Researcher: A loop phenylalanine, next to a lysine, marks this site on an HTH marR-type domain-containing protein from Myxococcota. The binder is a nanobody, numbered sequentially along its chain.

Target: MSSRPDAAESLGPALAFLERLWALNHALEQLSGQMAKRLGVTAQQRLIIRCVGKFPGVPAGQLASLLHLDPGTISASLARLEAKGLIERKRDQKDQRRTWLGLTDAGRALDCSTPGTVECAVEALLAGTHVSDIEATARVLSSLRAHLEQQLEP

Starting binder: QVQLQESGGGLVQAGGSLRLSCAASGTTAGIFTDGWYRQAPGKQREWVAGIGFFDFIIYADFVKGRFTISRDNAKNTVFLQMNSLKPEDTAVYYCNRSLLTLKQGSSPWGKGTQVTVSS

Predicted complex (target, then binder):
Amino acid sequence: MSSRPDAAESLGPALAFLERLWALNHALEQLSGQMAKRLGVTAQQRLIIRCVGKFPGVPAGQLASLLHLDPGTISASLARLEAKGLIERKRDQKDQRRTWLGLTDAGRALDCSTPGTVECAVEALLAGTHVSDIEATARVLSSLRAHLEQQLEP
Amino acid sequence: QVQLQESGGGLVQAGGSLRLSCAASGTTAGIFTDGWYRQAPGKQREWVAGIGFFDFIIYADFVKGRFTISRDNAKNTVFLQMNSLKPEDTAVYYCNRSLLTLKQGSSPWGKGTQVTVSS
């Protein structure tokens, strides 16, 4: 990815920042599409699988909150993954109201580090980046989210 | 290498409360998620609650509303406040730290702390 300093300077700092954000979003979308073709799951679907593997029994609502997905989106994604045989819902025999999400054997096969994924790229970045820079980046992104939310009407 | 030690378990009547502690020692730098797990006799270990590096908190469906996970980073300690305890919460409770990178892995399981809830 290359940039042209003269173009960014002429657009001002806010628009230059937004260009970087859109470039990042574009790269994420491209890789997710490639993942869907090569691996049978999008970046979002894989992230769901990884979260279910790490947090067995997590309620769908909390998973939606963690991933910043609306309830309809997470519900549809979980149904699709269940139909693919990658996740399952289980009922506790002692408490039939307890239902939890888990991975099937096929889902567990995907619950590992895999080349060509968004996760792999992020892992490589984090392995080569100082923890203080990661923390600063997280703070800036959280602040941007708050500023964006302040623009939303009630 | 990170070592985790659980404490704070005990015998309590149904409806009572306990506060579990998980002290981390060794190398604590990095991006990680801490979690509480439990294992009742004859059952598989099950996840109870998690707290992440970026302050996200999540709970298994069966404990939400009754338990609260928290972390004191200055003391390298994770807590589980358990209220409104039920006999089915009887189990050995474990904490575990899961590191972001595969090279670091997760912490070894400790001995856990026994929680017994009488009816």
């Amino acid at each position: 990815m290359s940039s042209r300093p003269d173009a960014a300077e002429s657009l001002g700092p806010a628009l230059a920042f937004l260009e970087r954000l859109w470039a990042l979003n574009h790269a994420l979308e491209q890789l997710s599409g490639q993942m869907a073709k090569r691996l049978g799951v999008t970046a979002q679907q894989r992230l769901i699988i990884r979260c279910v593997g790490k947090f067995p029994g997590v309620p769908a609502g909390q998973l939606a909150s963690l991933l910043h997905l609306d309830p309809g989106t997470i519900s549809a994604s979980l149904a699709r993954l269940e139909a693919k045989g990658l996740i399952e819902r289980k009922r506790d025999q002692k408490d039939q109201r307890r239902t939890w999400l888990g991975l099937t054997d096929a889902g567990r096969a995907l619950d590992c580090s895999t080349p060509g994924t968004v996760e792999c790229a992020v892992e490589a970045l984090l392995a080569g980046t100082h923890v203080s820079d990661i923390e600063a980046t997280a703070r800036v992104l959280s602040s941007l989210r708050a500023h964006l939310e302040q623009q939303l009407e009630p | 290498q990170v070592q985790l030690q659980e404490s704070g378990g005990g015998l309590v009547q149904a409806g009572g409360s306990l506060r579990l502690s998980c002290a981390a020692s060794g190398t604590t730098a990095g991006i990680f998620t801490d979690g509480w797990y439990r294992q009742a006799p004859g059952k598989q270990r099950e996840w109870v609650a998690g707290i992440g590096f970026f302050d996200f908190i999540i709970y298994a469906d069966f404990v939400k509303g009754r338990f609260t996970i928290s972390r004191d980073n200055a003391k390298n300690t994770v807590f589980l406040q358990m209220n409104s305890l039920k006999p089915e919460d009887t189990a050995v409770y474990y904490c575990n730290r899961s590191l972001l990178t595969l090279k670091q892995g997760s912490s070894p399981w400790g001995k856990g702390t026994q929680v017994t809830v009488s009816s």

Modeller: Every complex here is a computed model, and every outcome is predicted from it rather than measured. Each step is compared with the template, the best design so far.

Researcher: The binder's I58, in CDR2, rests against target F55 and Q62. What does I58F do?

Modeller: It scores far below the template, with no reliable pose. The ring may be too bulky for this spot.

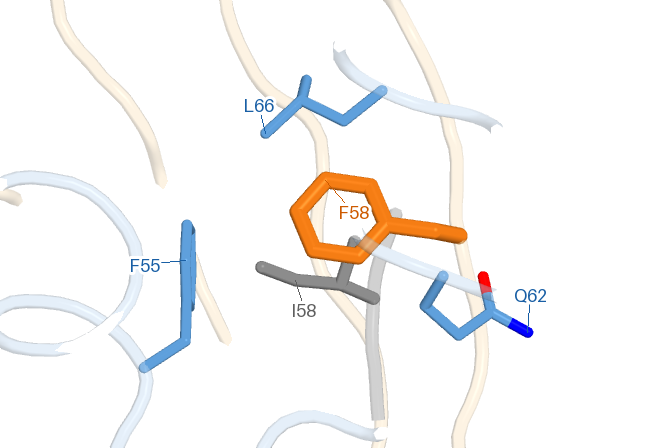
I58F near target F55, Q62 and L66, with the old side chain gray, the new one orange and target residues blue. In every panel, a dashed line is a polar contact in that particular model; the text goes by what most predictions agree on, which may be fewer bonds.

Researcher: The binder's F54, also in CDR2, touches target A138. And F54Y?

Modeller: That comes out behind in the prediction, and its placement is uncertain. Perhaps the added hydroxyl suits this nonpolar patch poorly.

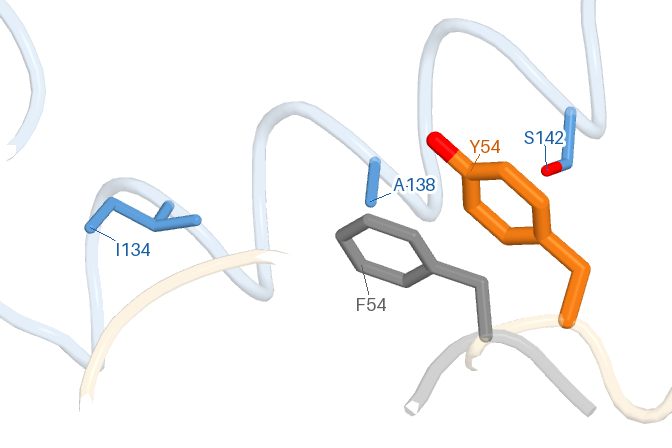
F54Y with target I134, A138 and S142.

Researcher: Take I31L, I58L, L102S and K103S together. In CDR1, I31 meets target L126 and I134, while I58 meets target F55 and Q62. In CDR3, L102 grazes target S113 and E123, and K103 has no steady partner.

Modeller: The set comes out ahead and becomes the template. The pose shifts: L31 keeps target I134, L58 keeps both partners, and S102 and S103 brush target E123 and S113 respectively. Binder F53 leaves target E135, and binder F56 leaves target F55. No single swap can take the credit.

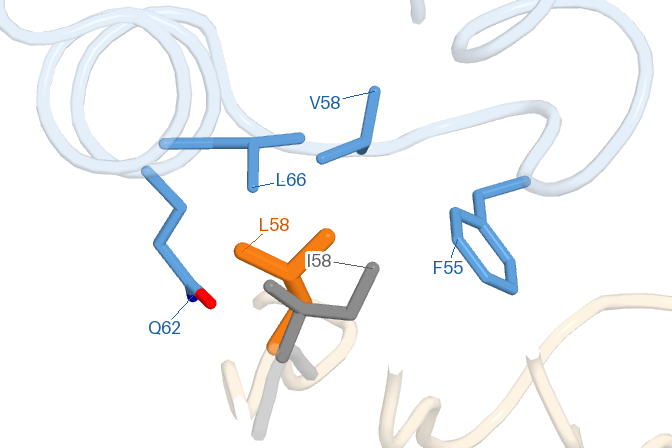
I58L with target F55, V58, Q62 and L66.

Researcher: G52, in CDR2, makes no lasting target contact. What about G52V?

Modeller: It scores above the template and is kept. The valine reaches target F55 and L66, and binder F53 also meets that leucine. It probably fills a hydrophobic gap that glycine leaves open.

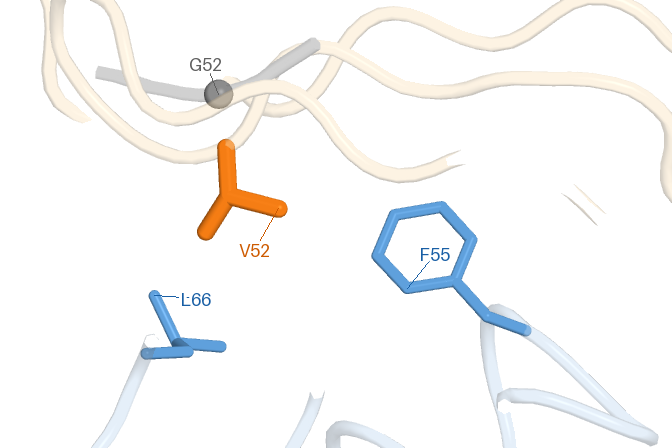
G52V with target F55 and L66.

Researcher: How about L58H with the CDR3 swaps L100Q and T101R? L58 lies against target F55 and Q62, L100 has no steady contact, and T101 skims target E123.

Modeller: They fall far behind, without a dependable pose. A polar ring at binder position 58 may be responsible, but the swaps cannot be separated.

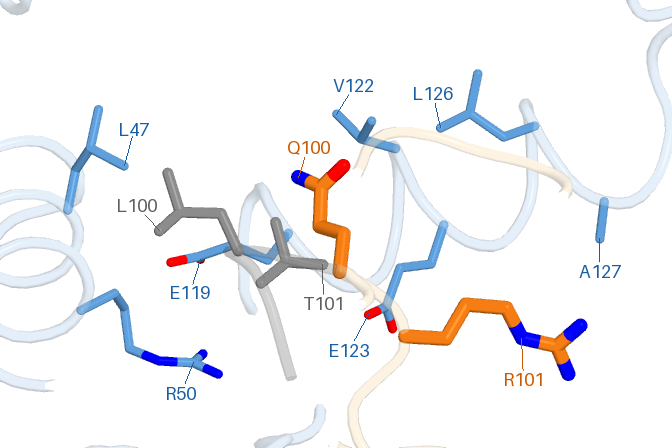
L100Q and T101R laid onto the earlier pose, near target R50, E119, V122 and E123.

Researcher: Consider F54L with S98T, S103R and S106R in CDR3. Binder F54 contacts target I134 and A138, and S98 hydrogen-bonds to target K54. S103 grazes target S113, and S106 grazes target K54.

Modeller: This combination scores below the template. Binder L54 loses its hold, T98 only brushes target K54, and R103 still just grazes target S113. R106 bonds to the backbone of target G53 and K54, and binder T33 gains contact with that lysine. The lost ring contact and hydrogen bond may outweigh these gains.

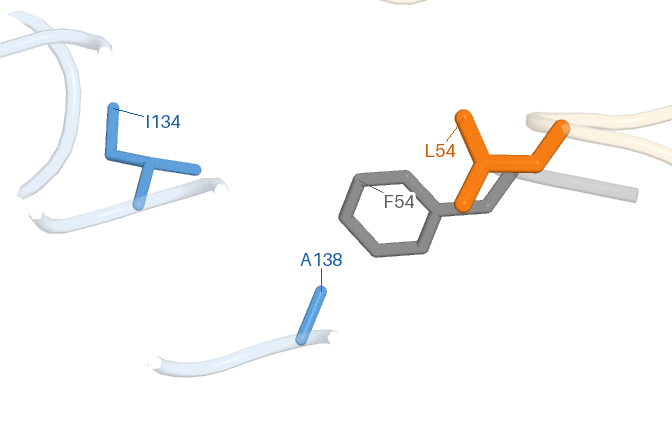
F54L with target I134 and A138.

Researcher: N96, at the base of CDR3, has no regular target partner. How does N96I fare?

Modeller: Far behind in the prediction. The isoleucine finds no partner either, and binder S98 loses its hydrogen bond to target K54. The asparagine may support the loop's shape.

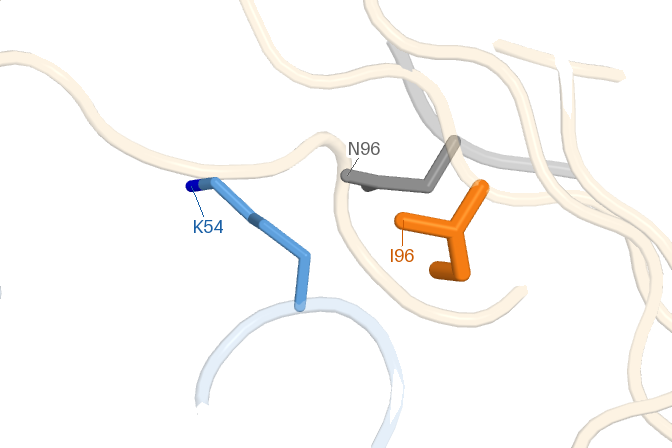
N96I with target K54.

Researcher: In this template, binder L31 leans on target L126. What happens with L31F?

Modeller: It scores about level, so leucine stays. The ring meets target I134 and E135 instead, and binder T33 gains target K54, apparently an even trade.

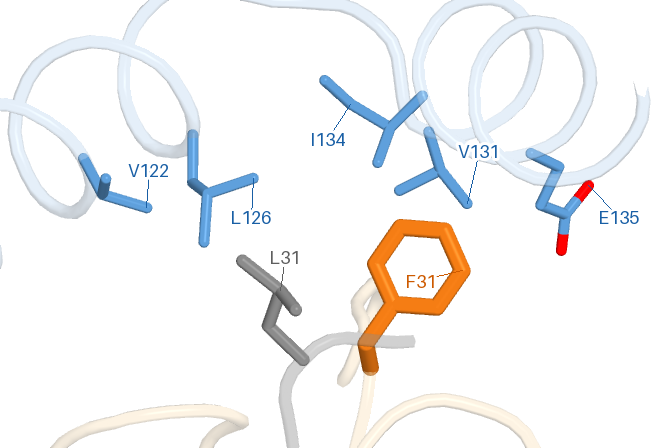
L31F with target L126, I134 and E135.

Researcher: Binder S103 lightly touches target S113. And S103V?

Modeller: The prediction hardly changes, and serine stays. Valine only skims target S113 and E123, probably burying too little to matter.

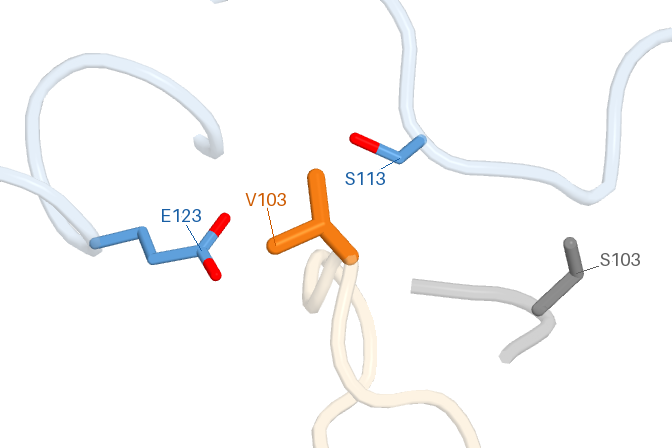
S103V with target S113 and E123, the old binder laid onto the new pose.

Researcher: What of L58D, where the leucine sits against target F55 and Q62?

Modeller: It lands far below the template, with no trustworthy pose. Burying a charge beside the target's aromatic ring is likely costly.

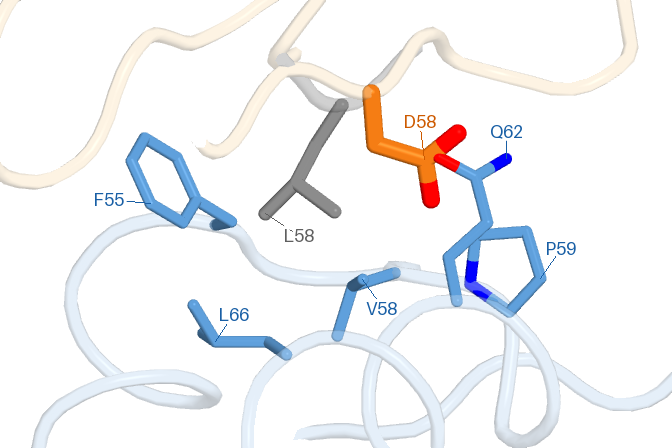
L58D laid onto the earlier pose, with target F55, V58, Q62 and L66.

Researcher: Now I57T, S98T and L99T. In CDR2, I57 brushes target Q62. In CDR3, S98 hydrogen-bonds to target K54, and L99 lacks a steady contact.

Modeller: Together they come out ahead and are carried forward. T57 still brushes target Q62, T98 keeps the hydrogen bond, and T99 just reaches target E123. Binder T33 gains target K54, while binder F53 loses target L66. Small polar groups may suit this charged patch, though no swap is isolated.

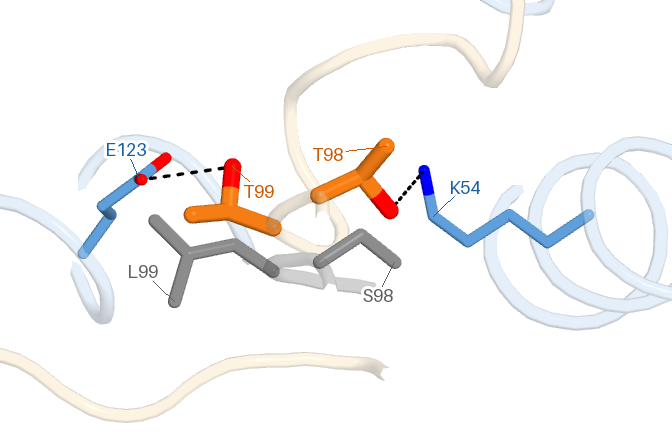
S98T and L99T with target K54 and E123.

Researcher: What about T33S, G50Q and L58R? In CDR1, T33 contacts target K54 and F55. In CDR2, G50 grazes target F55, and L58 touches target F55 and Q62.

Modeller: The prediction puts them far behind and settles on no clear pose. Long polar side chains may crowd target F55, but the blame cannot be assigned to one swap.

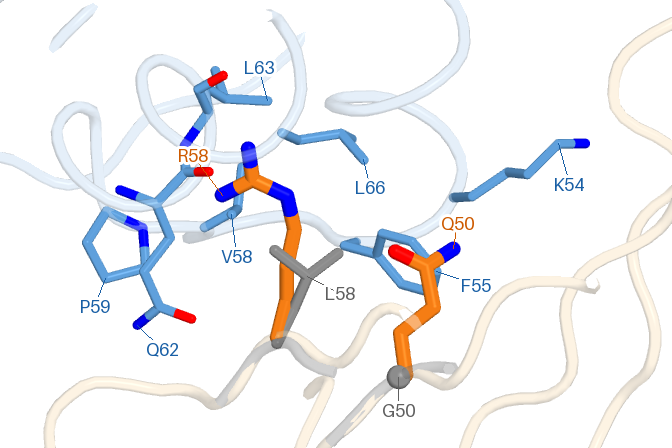
L58R and G50Q laid onto the earlier pose, with target K54, F55, Q62 and L66.

Researcher: Q104, in CDR3, makes glancing contact with target G53. What does Q104V bring?

Modeller: It scores above the template and replaces it. The valine settles against target K54, binder L100 meets target V122, and binder S103 hydrogen-bonds to target R50 and the backbone of target D111. Valine may cover the lysine's hydrocarbon stem and help seat the whole loop.

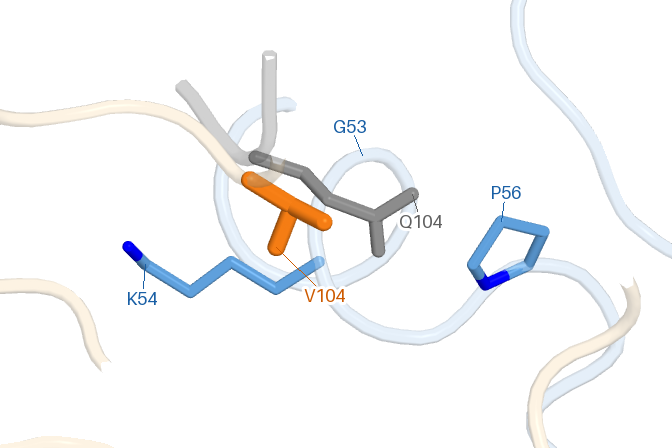
Q104V with target G53, K54 and P56.

Researcher: Binder T99 now hydrogen-bonds to target E123 and, through its backbone, to target K54. And T99Y?

Modeller: That step comes out behind. Tyrosine merely brushes target K54. Binder L100, T101 and S103 lose target V122, C120 and R50 respectively, although binder L31 gains target I134. The large ring probably unseats CDR3.

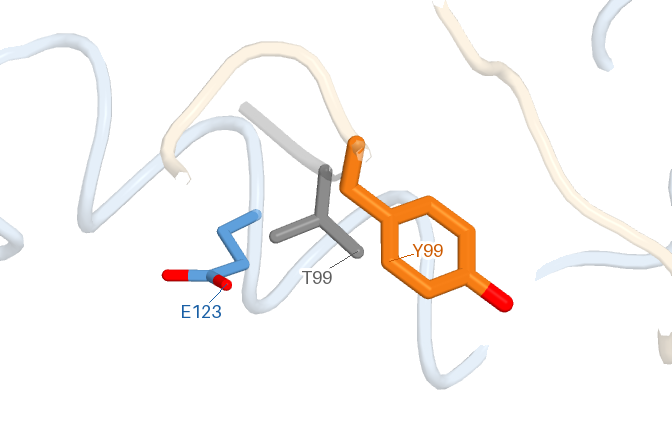
T99Y with target E123.

Researcher: Y59, in CDR2, bonds through its backbone to target Q62. How does Y59W compare?

Modeller: It roughly ties, so tyrosine stays. Tryptophan keeps the bond and leans on target Q62, while binder V52 and F53 gain contact with target L66. A backbone bond plausibly tolerates either ring, but why the extra contacts bring no gain is unclear.

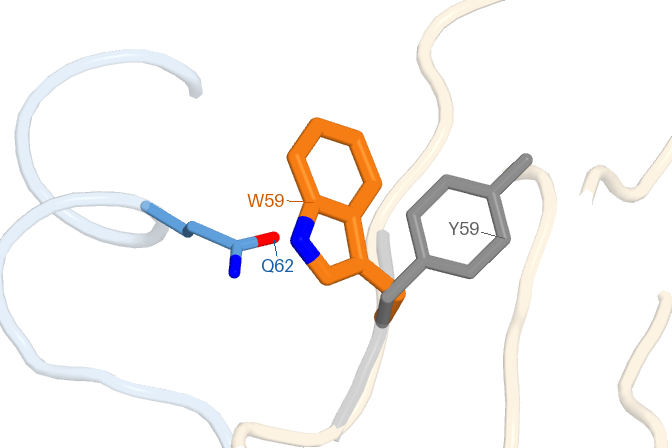
Y59W with target Q62.

Researcher: Which design is best overall?

Modeller: The one carrying I31L, G52V, I57T, I58L, S98T, L99T, L102S, K103S and Q104V. It scores far above the start, with a confidently predicted interface.

Final binder: QVQLQESGGGLVQAGGSLRLSCAASGTTAGLFTDGWYRQAPGKQREWVAGIVFFDFTLYADFVKGRFTISRDNAKNTVFLQMNSLKPEDTAVYYCNRTTLTSSVGSSPWGKGTQVTVSS

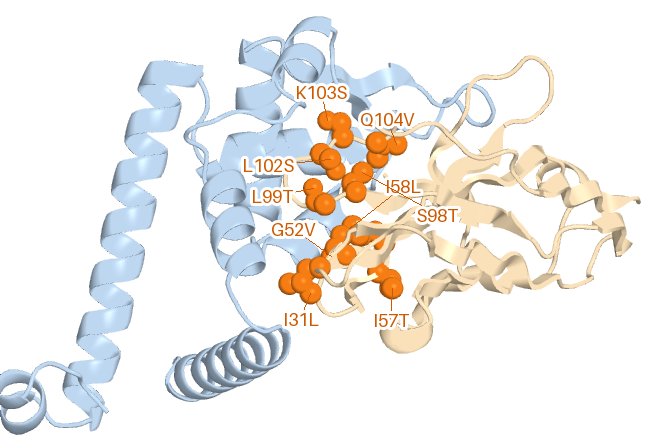
The final complex, with the target pale blue, the binder pale orange and side chains that differ from the start as orange spheres.

Researcher: What does this target want from a binder?

Modeller: The predictions favor a largely nonpolar cradle for target F55, built from binder T33, W47, V52 and L58. Valine beats glycine at position 52, and position 58 suits a branched aliphatic side chain. Binder L31 and F54 add hydrophobic contacts with target L126 and A138, and framework D61 forms a salt bridge with target R98.

In CDR3, they favor small polar residues. Binder T98, T99, T101, S102 and S103 form hydrogen bonds around target R50, K54 and E123, with nonpolar support from binder L100 and V104.

On the binder, they argue against a ring or a charge at 58, tyrosine at 54 or 99, and isoleucine in place of N96, even though that asparagine has no steady contact with the target.